The target is a DUF4253 domain-containing protein from Cyanophyceae, the cyanobacteria. Its site combines an exposed β-strand, neighboring helices and loops, and the start of the chain.

Target sequence, possibly one domain of the protein: MINLEQFRQEMEDWIINVVSIPNPLTGNFPPCPYAKAAWLNNRVSLRWFHGPELPELLMEQIKTWNDDFEMVLFGCDPQNLDAQTLEKYITEANYILPEHDLVALASPHPDKEYNTNNANNVNDVIITHPKYVLASVQSFSQLQEASDELFRLGYFQYWSEEKLAVMKAERASR

The starting design is a 70-residue minibinder: MKKFLIHIEIFKDDTYDIYYKEEGDEKFEKVYLSPEDIASEEELKKFFKKHFSEGMLEALLKFFKKLYKK

Here is the predicted structure of the unmutated complex.
Amino acid sequence: MINLEQFRQEMEDWIINVVSIPNPLTGNFPPCPYAKAAWLNNRVSLRWFHGPELPELLMEQIKTWNDDFEMVLFGCDPQNLDAQTLEKYITEANYILPEHDLVALASPHPDKEYNTNNANNVNDVIITHPKYVLASVQSFSQLQEASDELFRLGYFQYWSEEKLAVMKAERASR
Amino acid sequence: MKKFLIHIEIFKDDTYDIYYKEEGDEKFEKVYLSPEDIASEEELKKFFKKHFSEGMLEALLKFFKKLYKK
Repeated sequence: MINLEQFRQEMEDWIINVVSIPNPLTGNFPPCPYAKAAWLNNRVSLRWFHGPELPELLMEQIKTWNDDFEMVLFGCDPQNLDAQTLEKYITEANYILPEHDLVALASPHPDKEYNTNNANNVNDVIITHPKYVLASVQSFSQLQEASDELFRLGYFQYWSEEKLAVMKAERASR
Repeated sequence: MKKFLIHIEIFKDDTYDIYYKEEGDEKFEKVYLSPEDIASEEELKKFFKKHFSEGMLEALLKFFKKLYKK
């Protein structure tokens, strides 16, 4: 078997059986409540990349964004893209992408250390894939609508005020 | 020195589109990989030789080398 088939299978398992499952540590909400439906309805475009080209791949979505997708999900080997560089690339992309109704997100890097006594870290630990660097592009307006619905349902009640403020500031800075 | 940007879209039936361009080009090109093309390293090399220039072939083989050995 080639590694691409294994990557697809591992991503499918993670989306269906990990991030979309209600979790007691996050108030019995799934960490990513819409991910399973998006995946099963073929609204996630899964990509493999080498690592350093991520900024260009994120910007390319401006030209190629397809309304058939809810998300384009990029994966690479963690040896090819360290945590600090990943964070930099996502931050820099988000100076521009929101002007085009897009936003870049990343799961925490597999090598990132956590302080589990901090409420910000509980969700991050859950959504960290142990093998892959994961970054995504989504519609900014769709993410805001989904976040507003989750807020009405109480999803964010266990997030710290600090984490909520950071998320809202990143979305508003478009 | 020429650099090539490559990434791969992965479909649920384990087929693929290769996206590629030379750095500086405006658009990614893409080409489809069938299950037969990826059945072995030998078949993949045959497909690449048929469809790509020598410069791009070197970049693609380097990119895919890790996938078949791990």

All structures and binding effects here are computed rather than measured. Each candidate is made from, and compared with, the best design so far, called the parent sequence.

## Candidate 1: p.Ile10Val

In a phrase, predicted binding with p.Ile10Val is far worse. Ile10, in the binder's first strand, forms a backbone hydrogen bond with target Leu46 and nestles against target Phe7, Arg8 and Leu46. The variant has no reliable pose. Valine is one carbon smaller and may underfill this largely hydrophobic patch.

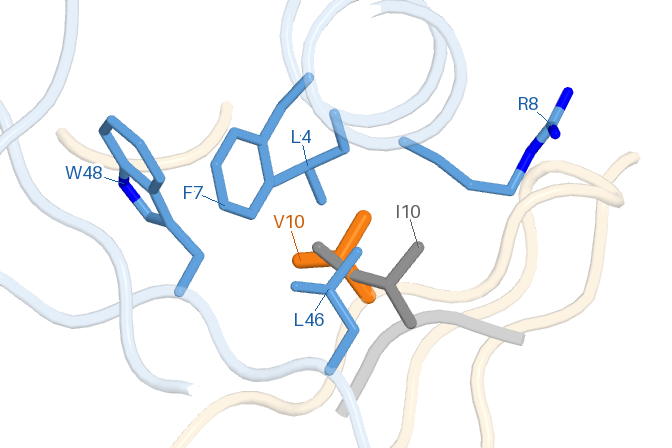
The p.Ile10Val variant on the parent's pose, with the old side chain gray, the new one orange, and target residues including Phe7, Arg8 and Leu46 blue. Only one of the repeated predictions is pictured each time, with dashes for its possible hydrogen bonds; the text counts only contacts that most of the models share.

## Candidate 2: p.Glu9Asn

Consider p.Glu9Asn: it greatly hurts predicted binding. Binder Glu9, also in the first strand, hydrogen-bonds to target Ser45 and makes a salt bridge with target Arg47. Asparagine is shorter and uncharged, so lost reach or charge could be responsible, although no dependable pose emerges to show which.

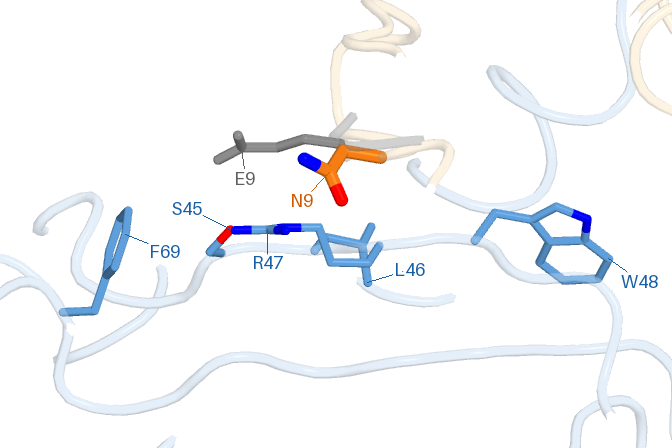
The p.Glu9Asn variant on the parent's pose, beside target Ser45 and Arg47.

## Candidate 3: p.Tyr16His

In the modelled complex, p.Tyr16His binds far less favorably than the parent sequence. Tyr16, in the binder's second strand, rests against target Leu4. The variant cannot be placed with confidence. Its smaller, more polar ring is plausibly a poorer cover for leucine.

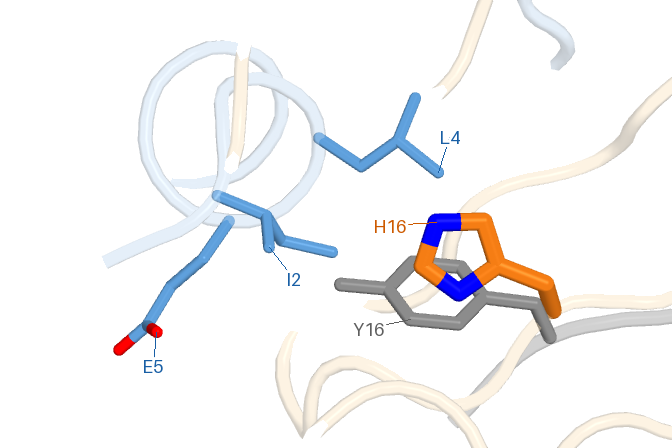
The p.Tyr16His variant on the parent's pose, near target Ile2, Leu4 and Glu5.

## Candidate 4: p.Lys12Ala

The expected effect of p.Lys12Ala on affinity is strongly detrimental. From a binder loop, Lys12 lies along target Trp39 and Asn42, hydrogen-bonding to the Trp39 backbone and to Asn42. Alanine has neither the long stem nor the terminal amine, which may be why no convincing pose remains.

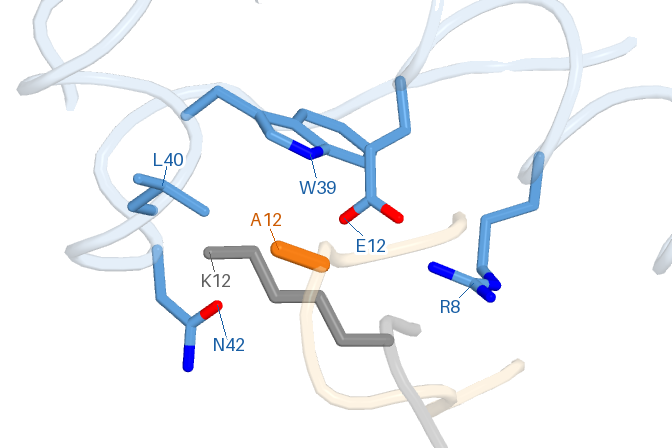
The p.Lys12Ala edit, with target Trp39, Leu40 and Asn42.

## Candidate 5: p.Phe11Gln + p.Lys12Val

If p.Phe11Gln + p.Lys12Val is introduced, binding is predicted to weaken sharply. Binder Phe11, in the first strand, only grazes target Arg8, while valine cannot reproduce the side-chain hydrogen bonds of binder Lys12. The pose is uncertain. Losing lysine could suffice, as the alanine candidate suggests, but glutamine's share is unknown.

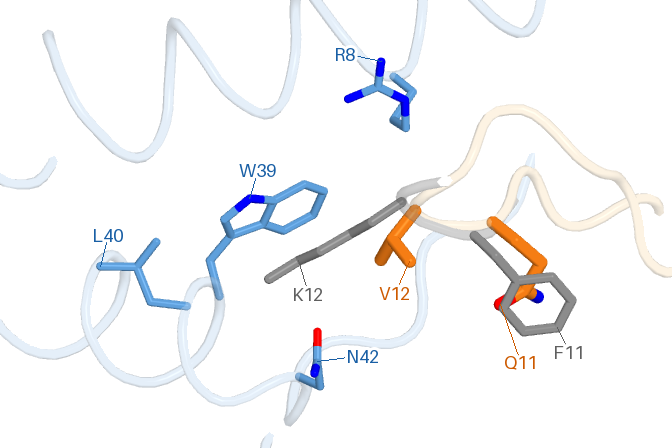
The p.Phe11Gln + p.Lys12Val variant on the parent's pose, near target Arg8, Trp39 and Asn42.

## Candidate 6: p.Ile8Val

Judged against the parent sequence, p.Ile8Val confers improved predicted binding. In the binder's first strand, Ile8 touches target Leu4 and pairs its backbone with target Trp48. Valine, another β-branched residue well suited to strands, keeps that hydrogen bond but gives up the Leu4 contact. The contacts do not explain the gain. This edit is carried forward.

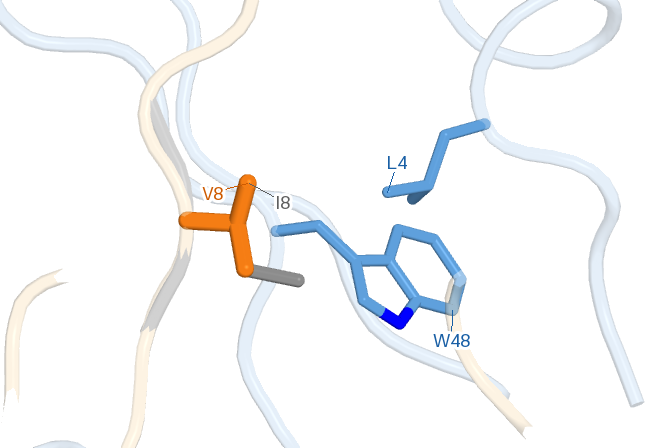
The p.Ile8Val edit, with target Leu4 and Trp48.

## Candidate 7: p.His7Asp + p.Lys62Ile

The short verdict on p.His7Asp + p.Lys62Ile is much worse predicted binding. His7, in the binder's first strand, hydrogen-bonds to target Arg47 and sits against target Arg47, Phe49 and Leu57. Lys62, in the binder's third helix, merely brushes target Met1 and Ile2. No trustworthy pose results. Aspartate's charge may be unwelcome beside hydrophobic residues despite the nearby arginine, but the edits cannot be separated.

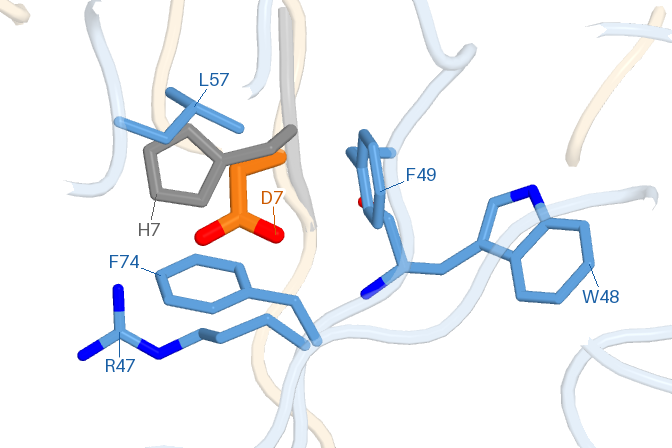
The p.His7Asp edit on the parent's pose, near target Arg47, Phe49 and Leu57.

## Candidate 8: p.Leu5Pro + p.Phe64Tyr

Take p.Leu5Pro + p.Phe64Tyr: together they badly hurt computed binding. Binder Leu5, in the first strand, leans on target Glu56, and binder Phe64, in the third helix, meets target Leu4. The variant's placement is unresolved. Proline may distort the strand, or tyrosine's hydroxyl may sit poorly in nonpolar surroundings.

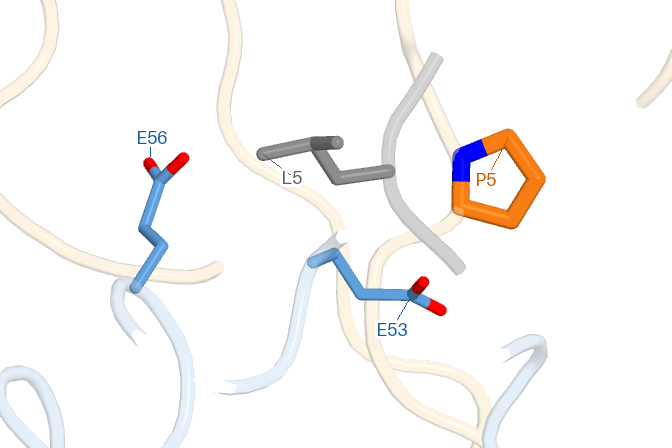
The p.Leu5Pro edit on the parent's pose, beside target Glu53 and Glu56.

## Candidate 9: p.His7Tyr + p.Ile38Ala

In the computed complex, p.His7Tyr + p.Ile38Ala binds far more favorably than the parent sequence. Binder Tyr7 retains histidine's hydrogen bond to target Arg47 and its packing with target Arg47, Phe49 and Leu57. In the binder's first helix, Ile38 has no steady target contact, whereas Ala38 just reaches target Ile2.

Elsewhere, binder Val8, Tyr16 and Phe63 gain packing with target Leu4, Ile2 and Phe49, respectively. Target Arg47 loses its contact with binder Tyr19 and its salt bridge with binder Glu9, suggesting that this bridge is dispensable. The larger ring may fill its site better, or alanine may let the binder settle closer, but neither edit is tested alone. Both are carried forward.

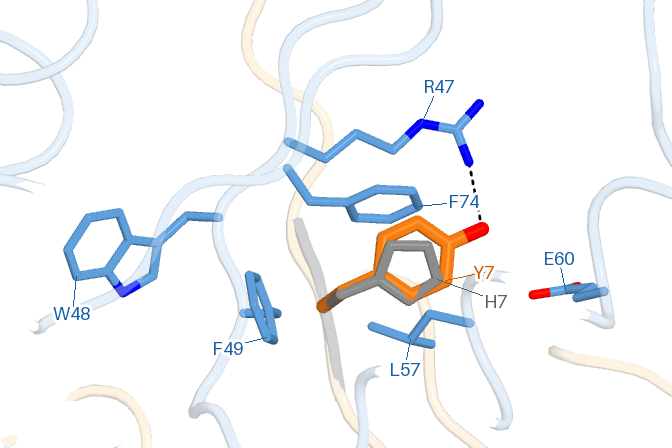
The p.His7Tyr edit, with target Arg47, Phe49, Leu57 and Glu60.

## Candidate 10: p.Leu5His + p.Ala39Trp

For predicted affinity, p.Leu5His + p.Ala39Trp is highly detrimental. Binder Leu5 contacts target Glu56, while Ala39, in the binder's first helix, skims target Met1. The variant yields no credible pose. Tryptophan may crowd the start of the target chain, or leucine's packing may be missed, as it could be in the proline candidate.

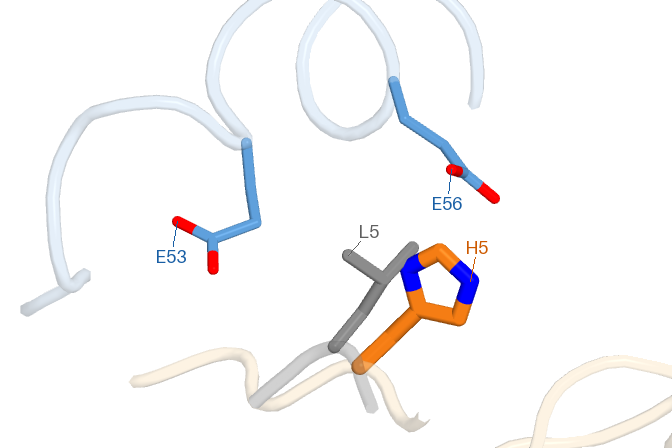
The p.Leu5His edit on the parent's pose, beside target Glu53 and Glu56.

## Candidate 11: p.Asp14Asn

With p.Asp14Asn introduced, binding is expected to stay about the same. Asp14, in the binder's second strand, forms a salt bridge with target Arg8 but also lies against the like-charged target Glu5. Asparagine still touches Glu5 and hydrogen-bonds to Arg8. Lost attraction and relieved repulsion may roughly cancel. The parent sequence stays.

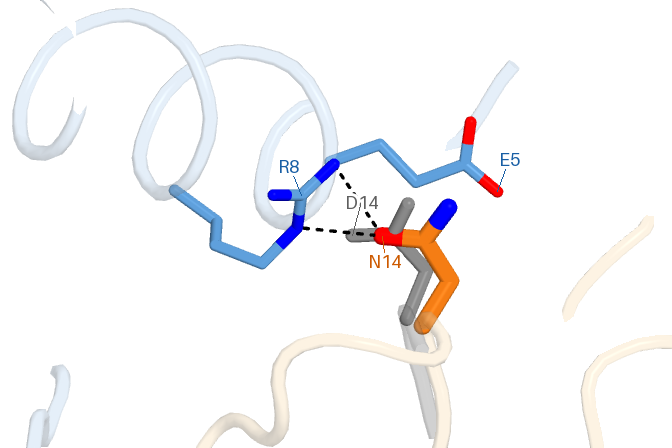
The p.Asp14Asn edit, with target Glu5 and Arg8.

## Candidate 12: p.Tyr68Met

Relative to the parent sequence, p.Tyr68Met confers greatly diminished predicted binding. Tyr68, in the binder's third helix, covers target Met1 and Ile2, but methionine reaches only Met1. Binder Tyr16 also loses target Ile2, and binder Leu67 loses its backbone hydrogen bond with target Asn3. The broad ring may help hold this whole target segment in place.

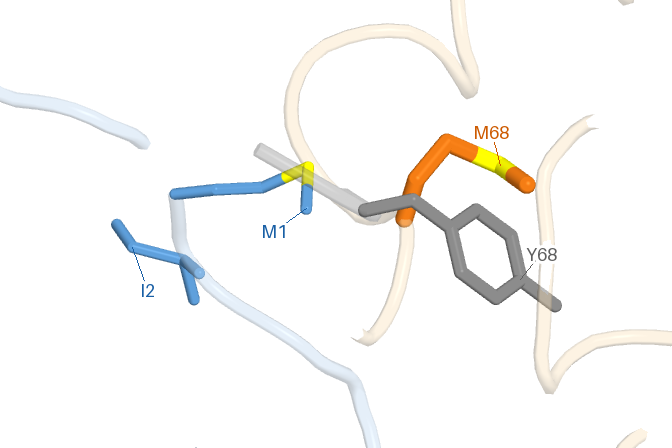
The p.Tyr68Met edit, with target Met1 and Ile2.

## Candidate 13: p.Leu67Lys

In a word, predicted binding with p.Leu67Lys is worse. Leu67, in the binder's third helix, fits against target Ile2, Leu4 and Trp48 and bonds to the backbone of target Asn3. Lysine instead meets target Gln79. Binder Tyr7, Val8 and Glu9 lose packing, while new contacts include a salt bridge from binder Lys21 to target Glu60. A charge in this hydrophobic spot appears to shift the interface.

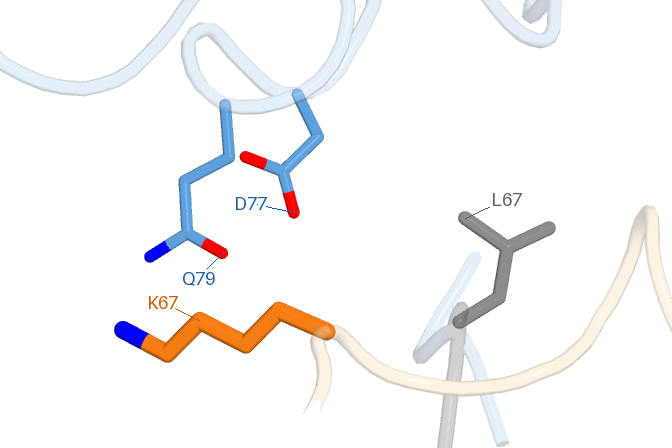
The p.Leu67Lys edit, with the parent laid onto the new pose near target Asp77 and Gln79.

## Candidate 14: p.Lys66Pro

Now consider p.Lys66Pro: it helps predicted binding. Lys66, in the binder's third helix, has only glancing contact with target Asn3, His50 and Asn80, and proline just grazes Asn3. Binder Ala39 gains a backbone hydrogen bond with target Met1, although binder Lys21 approaches the like-charged target Lys63. Proline's restricted backbone may favor a useful shape near the helix end, since its own contacts explain little. The edit is carried forward.

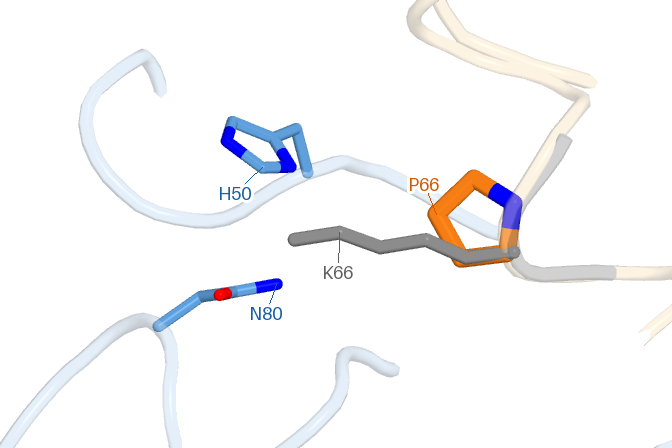
The p.Lys66Pro edit, with target His50 and Asn80.

## Candidate 15: p.Tyr16Asn

The modelled p.Tyr16Asn variant binds much less favorably than the parent sequence. Binder Tyr16 spans target Ile2 and Leu4, whereas asparagine scarcely reaches Leu4. Hydrogen bonds from binder Ala39 to target Met1 and binder Lys69 to target Asn3 disappear, and new polar contacts elsewhere do not compensate. As with histidine, a smaller polar residue seems ill suited to this surface.

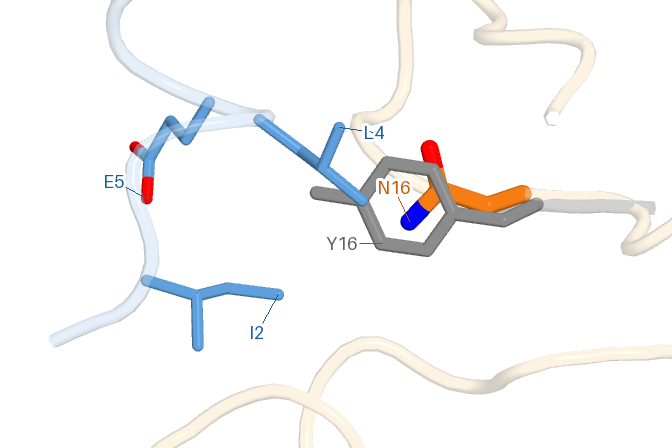
The p.Tyr16Asn edit, with target Ile2, Leu4 and Glu5.

## Candidate 16: p.Asp14Thr

Essentially no effect on affinity is expected from p.Asp14Thr. Threonine keeps the contact with target Glu5, shedding both the repulsion there and the salt bridge with target Arg8. Together with the asparagine result, this suggests that the position needs no charge. The edit is not kept.

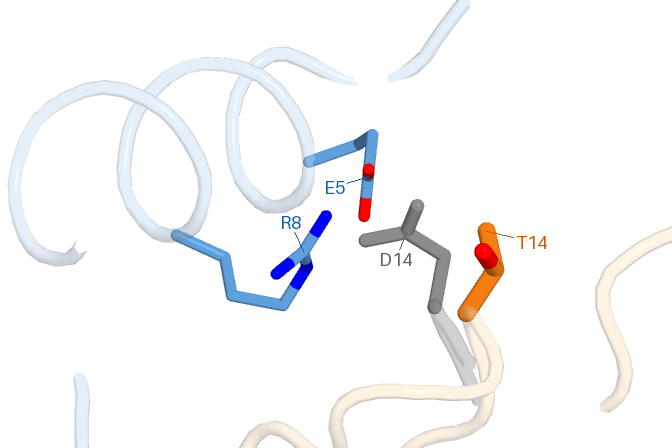
The p.Asp14Thr edit, with target Glu5 and Arg8.

## Candidate 17: p.Tyr16Ile + p.Leu67Arg

Introducing p.Tyr16Ile + p.Leu67Arg is predicted to weaken binding greatly. Binder Ile16 holds target Leu4 but loses target Ile2. Binder Arg67 rests on target Asn3, without leucine's hydrogen bonds there or its packing against target Leu4 and Trp48. Binder Ile10 also loses its packing with target Leu46, though some packing appears elsewhere. Both edits reduce hydrophobic coverage at their positions, so either could contribute.

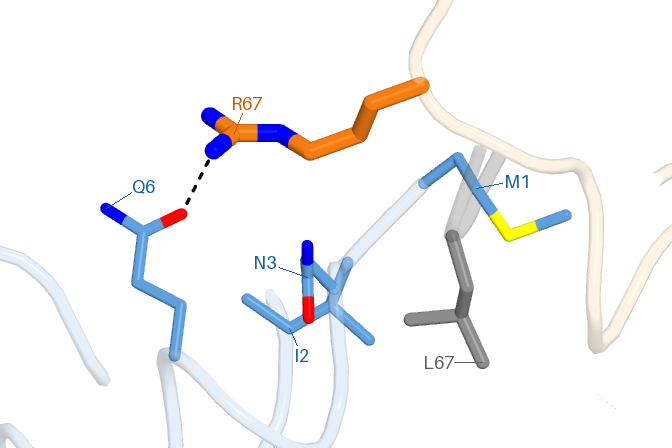
The p.Leu67Arg edit, with the parent laid onto the new pose near target Met1, Ile2, Asn3 and Gln6.

## Candidate 18: p.Lys12Asp

Compared with the parent sequence, p.Lys12Asp confers much poorer predicted binding. Binder Lys12 hydrogen-bonds to target Asn42 and the backbone of target Trp39, while aspartate only brushes target Arg8 and Asn42. The salt bridge from binder Asp14 to target Arg8 also breaks. Like alanine and valine, aspartate lacks lysine's reach and donor group, a likely common cause.

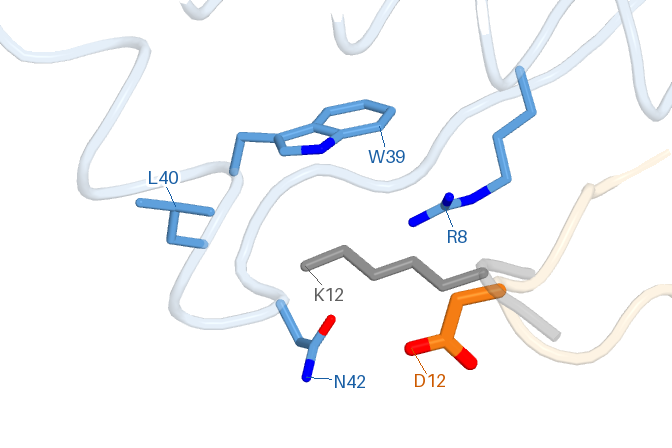
The p.Lys12Asp edit, with target Arg8, Trp39 and Asn42.

## The resulting design

The best design overall is candidate 14, carrying p.His7Tyr + p.Ile8Val + p.Ile38Ala + p.Lys66Pro. It is predicted to bind far better than the starting design, with a confidently modelled interface.

Final sequence: MKKFLIYVEIFKDDTYDIYYKEEGDEKFEKVYLSPEDAASEEELKKFFKKHFSEGMLEALLKFFKPLYKK

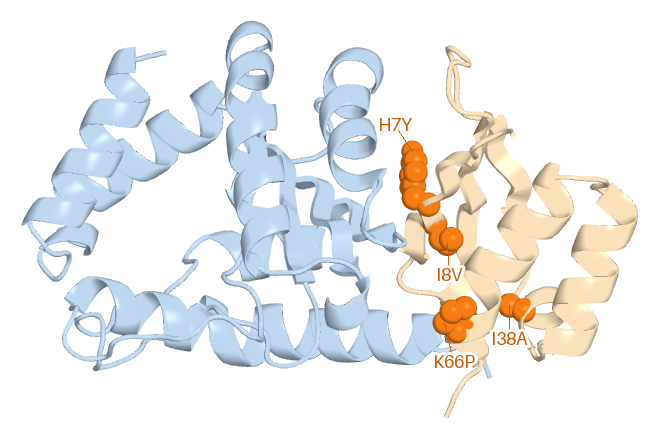
The whole final complex, with the target pale blue, the binder pale orange, and side chains that differ from the start as orange spheres.

## What this target wants

The predictions favor a binder strand that pairs with the backbone of target Leu46 and Trp48, with isoleucine at binder position 10 and valine at 8. The same isoleucine-to-valine trim has opposite predicted effects at these positions, so size must be judged site by site. They also favor binder Glu9 reaching target Ser45, and a long hydrogen-bond donor, Lys12, reaching target Trp39 and Asn42. Binder Tyr7, beside target Arg47 and Leu57, is favored jointly with Ala38.

Around target Met1, Ile2, Leu4 and Trp48, the predictions favor broad nonpolar coverage from binder Tyr16, Leu67 and Tyr68, with Pro66 nearby. Binder position 14 tolerates small neutral polar residues. The binder changes to avoid are shortening the side chains at 9, 10 or 12, replacing the tyrosines at 16 or 68 with smaller residues, and putting a positive charge at 67. Aspartate at 7 and replacements of Leu5 also warrant caution, though they are seen only alongside other edits.